Changes to an antibody Fv facing a bacterial restriction endonuclease domain

An isoleucine, its hydrocarbon side chain set among the lysines, glutamates and leucines of a helix, lay at the centre of the target site. It belonged to a bacterial restriction endonuclease domain-containing protein, against which an antibody Fv was varied. All structures and binding effects described here were inferred by computation, and none was observed experimentally.

Target sequence: MEIAASIAPEICVEIISEGNTKKEMEIKKLLYLEAKAIEVWFCEESGTMRFFNQQGELKQSLLVPDFPKQVKR

Starting Fv: VH: QVQLPESGPRLVKPSETLSLTCSVSGESISTADRAWTWIRQHPGKGLEWIGNINHTGTTYYSPSLKTRLTISIDTSKNQFYLRLNSATAADTAVYYCARGLAFFFNGKLLFFAIDVWGQGTTVTVSS VL: DIVMTQSPLSLPVTPGEPASISCRSSQSLLNSEGLINLDWYLQKPGQSPQLLIYLAKRLDSGVPDRFSGSGSGTYFTLKISRVEAEDVGVYYCMQSVQLPITFGQGTKVEIK

Predicted starting complex, target first:
């Protein structure tokens, strides 16, 4: 399964697994933003959501403002 | 830390099959976004990509070797393998297994880098 | 196949001096998403290769900032601002824009 789920090219979602390193996730965030994603979302193992855009980390998604910060994994 | 020791016979007779094992430690071979990779280096020469396999069994092979080449994976042993049939002296090389980080977007390879290398094993093809 | 051509093939250096290695590709290394899939690897004497630079210009973790990468299209450069004795070895560029993945021939950097 590709972890970057196929939400519209505006949002790239990564589901973080046990084997992912901080370096790897920073590379993925960079790649998706350079590939013209508007937002990048990380779903941590805990279910905590992190949202990013070109300006940095966001408290909430600007594209989907009602999306929860905590999800069930 | 991820480690990738290679093992297998160091001497192979011409026409026989070259078989190598890469034992992955420090991470599961089933990790997504990995390309478990074989690379070789002929004596005094540069690096040649042989092929790779991911956790779902998808393979990519060097066209120059593909008719003789099989790369396979055994997730229960955390290992992946190289088989190169009909060996010749031209197959004498140091063989490396390696971990590639491979990210796809819209079915296309977006990024690839080889960030962990095994120590290499020398295979000699000689009568 | 994309042919990767390095220059020079042999580069004697004096510690403390800058060094520069070039890599040319027979086709553009810009992928469909606007990224440049060009890596640099160093193989120190008696060791396995190690990643130095990915995406033409990004340093891998732990790589000293005296290393830098640049270039676009079909021409790429690795520079060492001040060579240290530990920098000797063979440098390889590698493209991953299309299969087969291909390396340059290598540039051997050694102390004069």
């Amino acid at each position: 399964m590709e972890i970057a789920a196929s939400i519209a090219p505006e949002i790239c979602v990564e589901i973080i697994s046990e084997g992912n390193t901080k370096k790897e996730m920073e590379i993925k965030k960079l790649l998706y933003l350079e590939a013209k994603a508007i937002e990048v979302w990380f779903c941590e193992e805990s279910g905590t959501m992190r949202f990013f855009n070109q300006q940095g980390e966001l408290k909430q998604s600007l594209l989907v403002p009602d999306f929860p910060k905590q999800v069930k994994r | 830390q991820v480690q990738l020791p290679e093992s297998g016979p160091r001497l192979v007779k011409p026409s026989e099959t070259l078989s190598l094992t890469c034992s992955v430690s420090g991470e599961s071979i089933s990790t997504a976004d990995r390309a478990w990779t074989w690379i070789r280096q002929h004596p005094g020469k540069g690096l040649e990509w042989i092929g790779n396999i991911n956790h779902t069994g998808t393979t990519y092979y060097s066209p120059s070797l593909k008719t003789r080449l099989t790369i396979s994976i055994d997730t229960s042993k955390n290992q992946f393998y190289l088989r190169l049939n009909s060996a010749t002296a031209a197959d004498t090389a140091v063989y490396y297994c390696a971990r590639g980080l491979a990210f796809f977007f819209n079915g296309k390879l977006l990024f690839f880098a080889i960030d962990v290398w095994g120590q290499g094993t020398t295979v000699t093809v000689s009568s | 196949d994309i042919v990767m051509t390095q220059s020079p093939l042999s580069l004697p250096v004096t510690p403390g001096e800058p060094a520069s290695i070039s890599c040319r590709s027979s086709q553009s290394l810009l992928n469909s998403e606007g990224l440049i899939n060009l890596d640099w690897y160093l193989q120190k004497p008696g060791q396995s290769p190690q990643l130095l630079i990915y995406l033409a210009k990004r340093l891998d973790s732990g790589v000293p900032d005296r290393f830098s990468g640049s270039g676009s299209g079909t021409y790429f450069t690795l520079k060492i601002s001040r060579v240290e004795a530990e920098d000797v070895g063979v440098y390889y560029c590698m493209q991953s824009v299309q299969l087969p993945i291909t390396f340059g021939q290598g540039t051997k950097v050694e102390i004069k």

Numbering is sequential along each chain. Antibody residues are marked VH or VL, and unmarked residues are the target's. Each variant was made from and compared with the baseline, the best design up to that point.

In the starting model, CDR-H3 and several VL residues covered the hydrophobic patch of Ile27, Leu30 and Leu31. Salt bridges joined VH Asp115 and VL Asp60 to Lys23, VH Arg34 to Glu24, and VH Asp33 to Lys28.

With VH E27D/D115Y and VL E33D, the modelled interface deteriorated. Tyrosine removed the CDR-H3 charge that had paired with Lys23, a plausible cost, whereas the two shortened glutamates, in CDR-H1 and CDR-L1, had only grazed the target. The variant could not be placed reliably, so its own contacts were unknown.

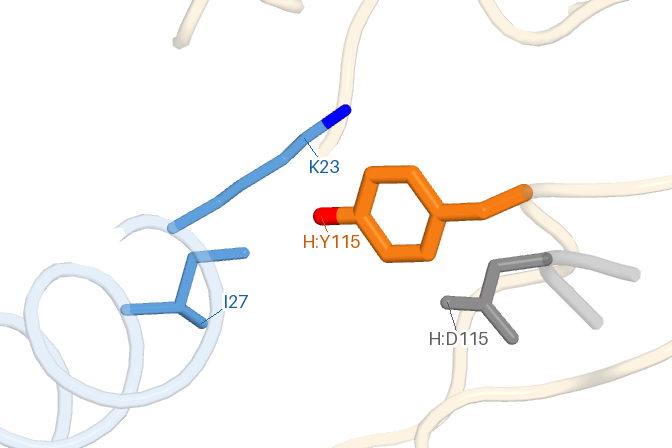
VH D115Y near Lys23 and Ile27, with the old side chain in gray, the new one in orange and target residues in blue. Each close-up shows one of several predicted models, with close polar atoms joined by dashes; the text goes by what most predictions agree on, which may be fewer bonds.

The modelled interface also deteriorated under VH F105L and VL D60G/S61L. VH Phe105 in CDR-H3 had rested against Cys12, while in CDR-L2 VL Asp60 had paired with Lys23 and VL Ser61 had made no lasting contact. No dependable pose emerged, but losing the ring or the charge may have mattered.

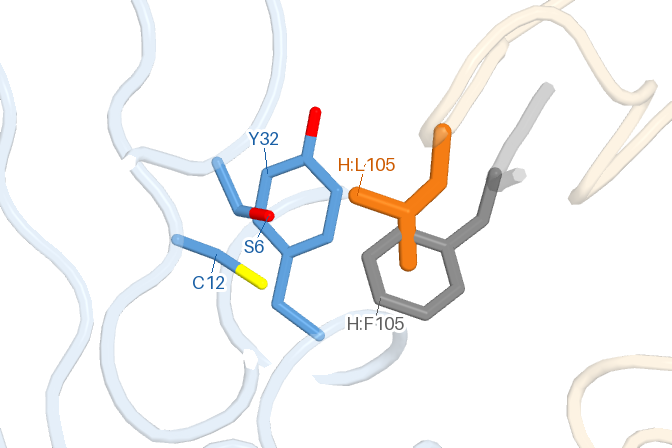
VH F105L with target Ser6, Cys12 and Tyr32.

VH D33N, made alone, caused the modelled interface to deteriorate. This CDR-H1 aspartate had attracted Lys28 while lying close to the like charge of Glu24. A neutral amide would remove both attraction and repulsion, though the pose was too uncertain to show the balance.

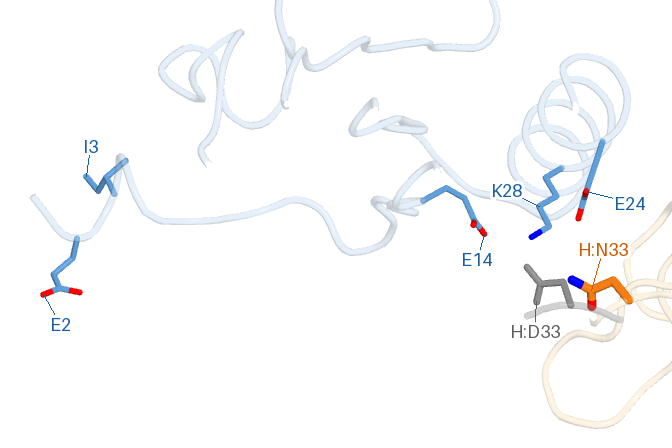
VH D33N with target residues including Glu24 and Lys28.

When the changes were VH I29V/D33N/A113G, the modelled interface improved, and this variant became the baseline. The pose shifted, and VH Asn33 hydrogen-bonded to Glu24. VH Gly113 in CDR-H3 just reached Lys23, which alanine had not, while VH position 29 stayed out of contact. VH Leu101 settled against Lys23 and VH Phe105 against Leu31 and Tyr32, as VH Phe111 left the hydrophobic patch. Since asparagine alone had been unfavorable, one or both of the smaller side chains may have permitted a pose that suited it.

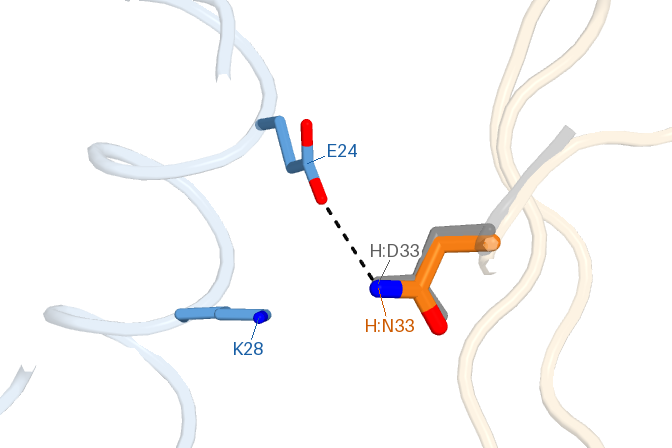
VH D33N near target Glu24 and Lys28, with the old binder laid onto the new pose.

VH F112L with VL L35M/S61N left the modelled interface essentially unchanged. VH Leu112 in CDR-H3 kept Ile27, gave up Leu31 and hydrogen-bonded to Lys23 through its backbone. VL Met35 in CDR-L1 exchanged Leu31 for Ile27, and VL Asn61 lay against Lys22. Two CDR-H1 hydrogen bonds disappeared, so gains and losses may have cancelled. The changes were not kept.

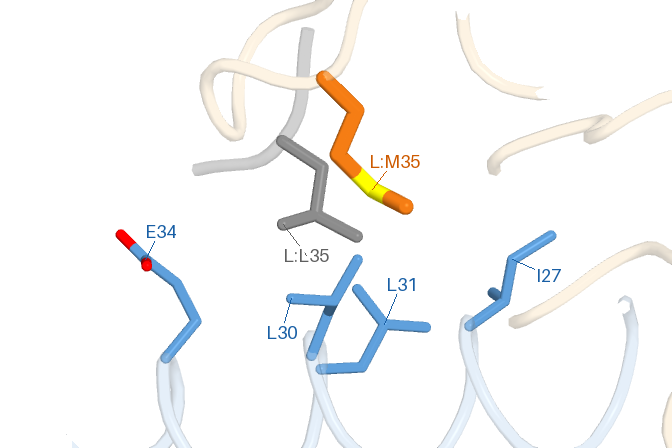
VL L35M with target Ile27, Leu30, Leu31 and Glu34.

The single change VH F103I improved the modelled interface and was carried forward. This CDR-H3 phenylalanine had lain against Glu24, Ile27 and Lys28. Isoleucine kept the latter two and met Leu31 in place of Glu24, while framework VL Tyr54 gained contact with Ile27. A compact, branched side chain seemingly fitted the aliphatic face of the helix better than a flat ring.

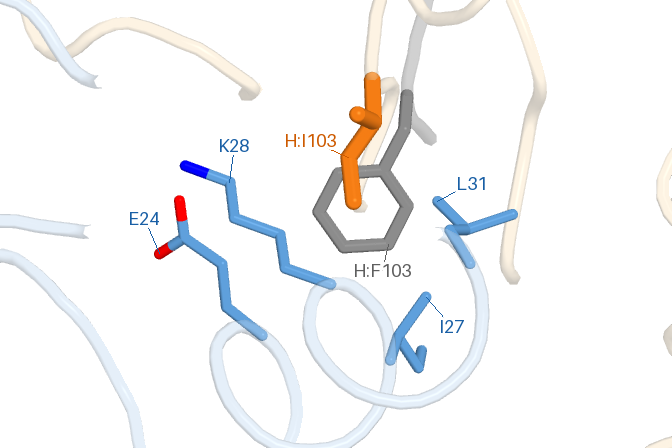
VH F103I with target Glu24, Ile27, Lys28 and Leu31.

After VH A32E/N54T/I114M, the modelled interface improved again, and all three entered the baseline. Their own contacts explained little: VH Glu32 in CDR-H1 only brushed Glu24, VH Thr54 in CDR-H2 stayed clear of the target, and VH Met114 in CDR-H3 grazed Lys23 as isoleucine had. The benefit may have been indirect, since VH Asn33 now nestled against Glu24 and the VH Gly113 backbone hydrogen-bonded to Lys23, although VH Ile103 and VH Phe112 lost Leu31.

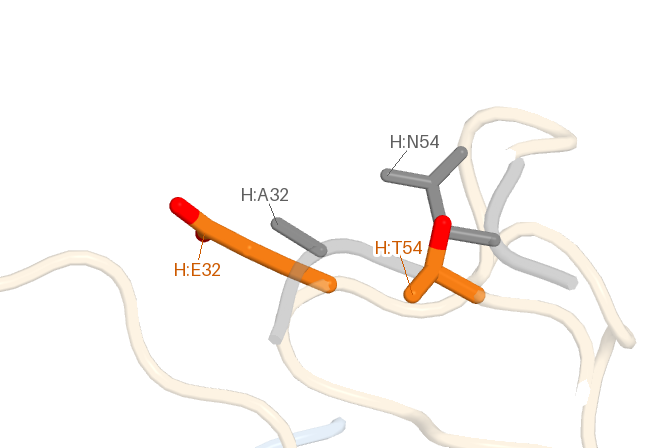
VH A32E/N54T, with no target residue near enough to draw.

VH G113V with VL Y54S/R58M made the modelled interface deteriorate sharply, leaving no trustworthy pose. Valine added bulk where the backbone had met Lys23, serine removed a ring that had covered Lys23 and Ile27, and methionine could not keep the CDR-L2 salt bridge to Glu26. Their separate effects could not be resolved.

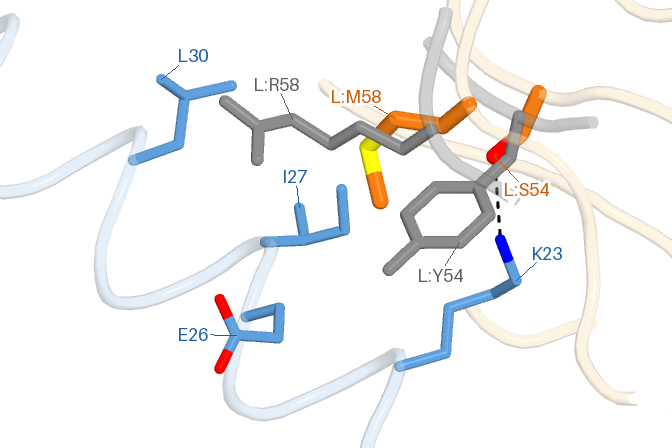
VL Y54S/R58M with target Lys23, Glu26, Ile27 and Leu30.

The modelled interface held steady with VL N31S, and the baseline was retained. Neither small polar side chain at this CDR-L1 position made lasting contact with the target.

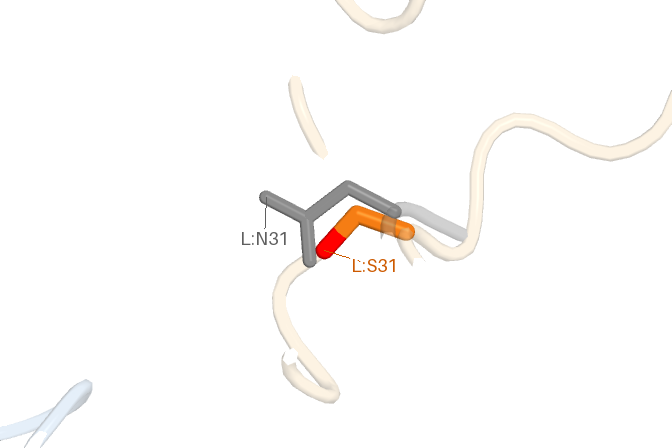
VL N31S, with no target residue within drawing range.

Combining VH F112E/G113A with VL R58D brought a large deterioration in the modelled interface. Glutamate put a charge where phenylalanine had covered Ile27, aspartate reversed the charge facing Glu26, and alanine added a methyl group near Lys23. Charge burial, repulsion and crowding were all plausible, but no reliable pose distinguished them.

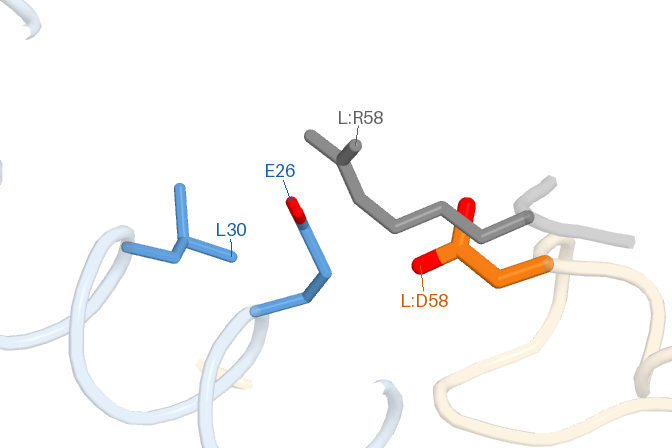
VL R58D with target Glu26 and Leu30.

VH N106R made no appreciable difference to the modelled interface and was not adopted. Arginine reached Ala35 from a CDR-H3 position that had lacked a steady contact, but this peripheral touch apparently added little.

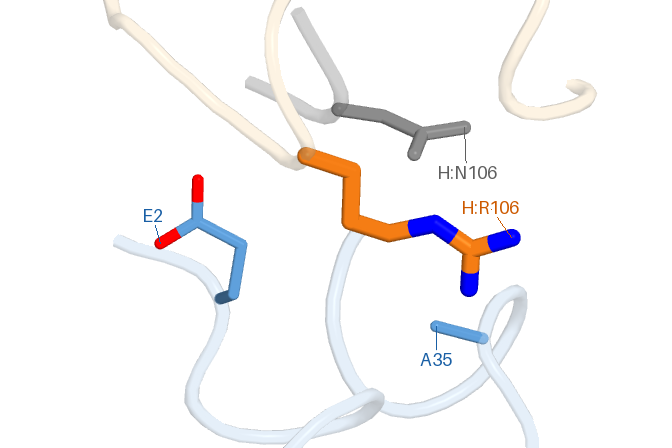
VH N106R with target Glu2 and Ala35.

With VL R58L, the modelled interface was likewise about the same, and the baseline stood. Arginine had paired with Glu26 and leaned on Leu30, whereas leucine merely skimmed both. That salt bridge therefore seemed dispensable, perhaps because water competes well for exposed charges.

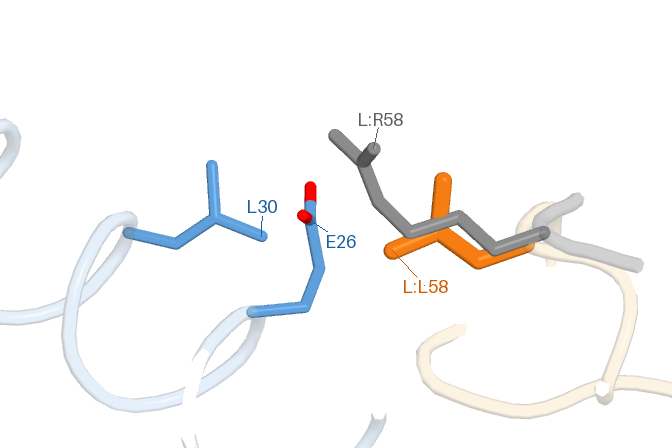
VL R58L beside target Glu26 and Leu30.

Under VH I103L/F105I/G113W, the modelled interface deteriorated severely. VH Ile103 had contacted Ile27, and VH Phe105 had spanned Leu31, Tyr32 and Ala35. Both replacements remained hydrophobic but altered the shape, and tryptophan demanded far more room than glycine beside Lys23. Without a credible pose, crowding remained a conjecture.

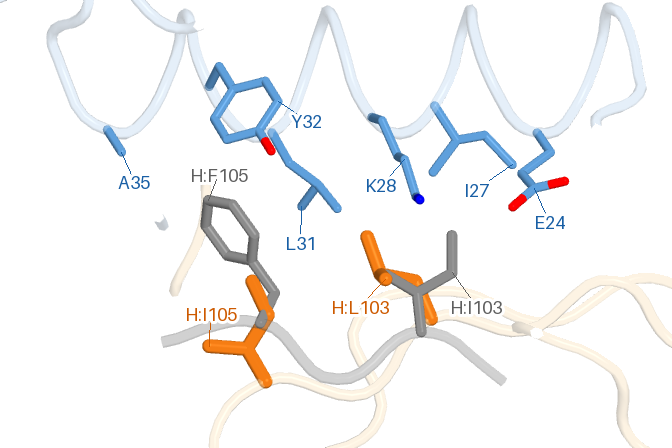
VH I103L/F105I laid onto the earlier design's pose, with target residues including Ile27, Leu31 and Tyr32.

VH R34D/F105M with VL L35A produced a steep deterioration of the modelled interface. In CDR-H1, VH Asp34 lost the arginine's salt bridge to Glu24 and its hydrogen bond to the Gly19 backbone. VH Met105 kept Leu31 and Tyr32 but missed Ala35, and VL Ala35 scarcely reached Leu31, where leucine had covered both it and Leu30. The bond from VH Gly113 to Lys23 also vanished. Charge reversal and thinner hydrophobic cover could each have contributed.

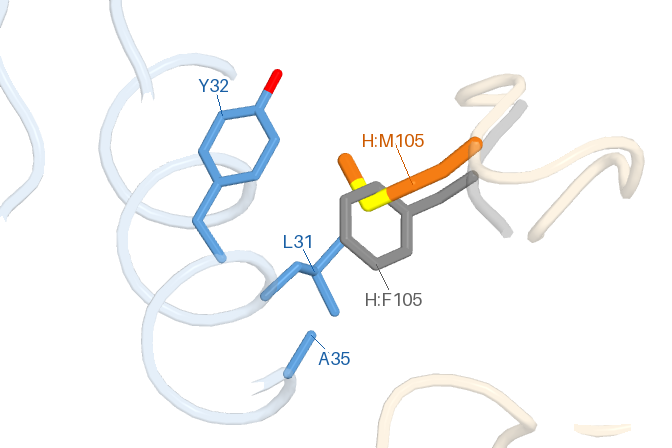
VH F105M with target Leu31, Tyr32 and Ala35.

For VH N33Q/F112M with VL L35A, the modelled interface deteriorated greatly, and no pose could be assigned with confidence. Glutamine lengthened the amide that had bonded to Glu24, flexible methionine replaced the ring on Ile27, and alanine shortened the side chain over Leu30 and Leu31. Any of these might have loosened the fit.

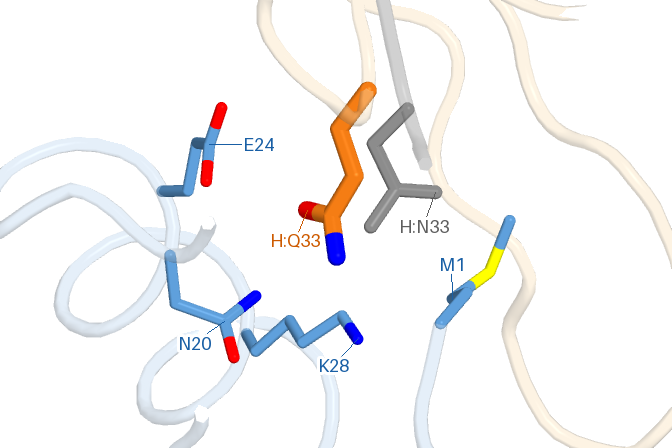
VH N33Q with target residues including Asn20, Glu24 and Lys28.

VH N33D/G113A with VL R58M also led the modelled interface to deteriorate heavily. VH Asp33 again paired with Lys28 beside the like charge of Glu24, while VH Ala113 and VL Met58 made no steady contact. VH Asp115 regained Lys23 and VH Phe105 left Leu31 and Tyr32, suggesting a return toward the starting arrangement.

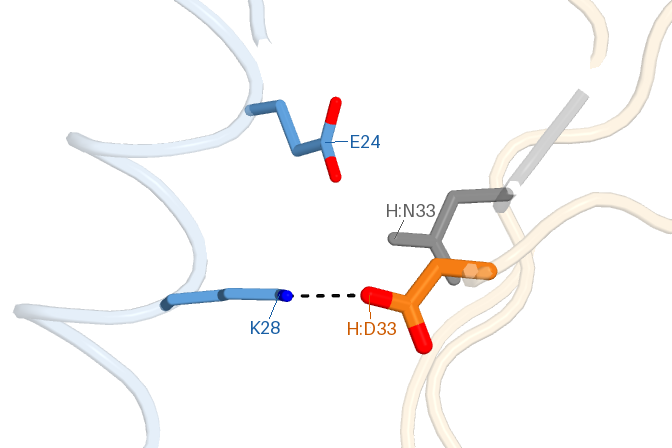
VH N33D with target Glu24 and Lys28.

The best design overall thus carried VH I29V/A32E/D33N/N54T/F103I/A113G/I114M with an unchanged VL. Its modelled interface was far better than that of the start, though predicted with only moderate confidence.

Final Fv: VH: QVQLPESGPRLVKPSETLSLTCSVSGESVSTENRAWTWIRQHPGKGLEWIGNITHTGTTYYSPSLKTRLTISIDTSKNQFYLRLNSATAADTAVYYCARGLAIFFNGKLLFFGMDVWGQGTTVTVSS VL: DIVMTQSPLSLPVTPGEPASISCRSSQSLLNSEGLINLDWYLQKPGQSPQLLIYLAKRLDSGVPDRFSGSGSGTYFTLKISRVEAEDVGVYYCMQSVQLPITFGQGTKVEIK

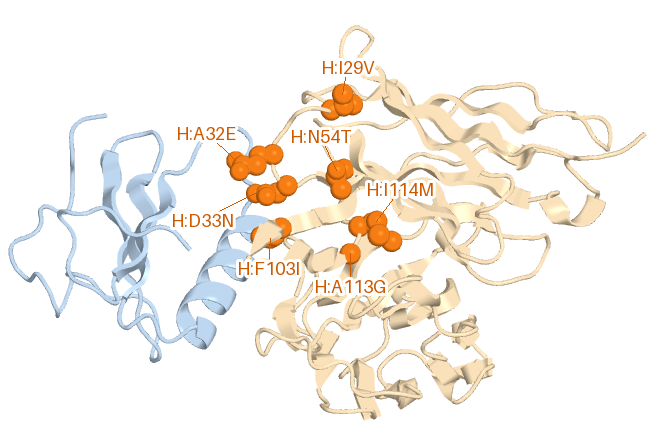
The whole final complex, with the target in pale blue, the binder in pale orange and side chains that differ from the start as orange spheres.

The predictions favored hydrophobic cover along the helix: branched VH Ile103 and aromatic VH Phe112 and VL Tyr54 on Ile27, VH Phe105 across Leu31 and Tyr32, VH Leu110 on Leu31, and a leucine-sized side chain at VL position 35 over Leu30 and Leu31. Of these, only the benefit of VH Ile103 was isolated. At the polar end, they favored positively charged VH Arg34 and the short neutral amide of VH Asn33 against Glu24, the latter only in designs that also held VH Val29 and VH Gly113, whose backbone met Lys23.

The salt bridge to Glu26 and an extra contact with Ala35 appeared to matter little. Judging from combined changes, the predictions favored avoiding anything larger than glycine at VH position 113, acidic side chains aimed directly at Glu24 or Ile27, and truncation of the side chains covering the hydrophobic patch.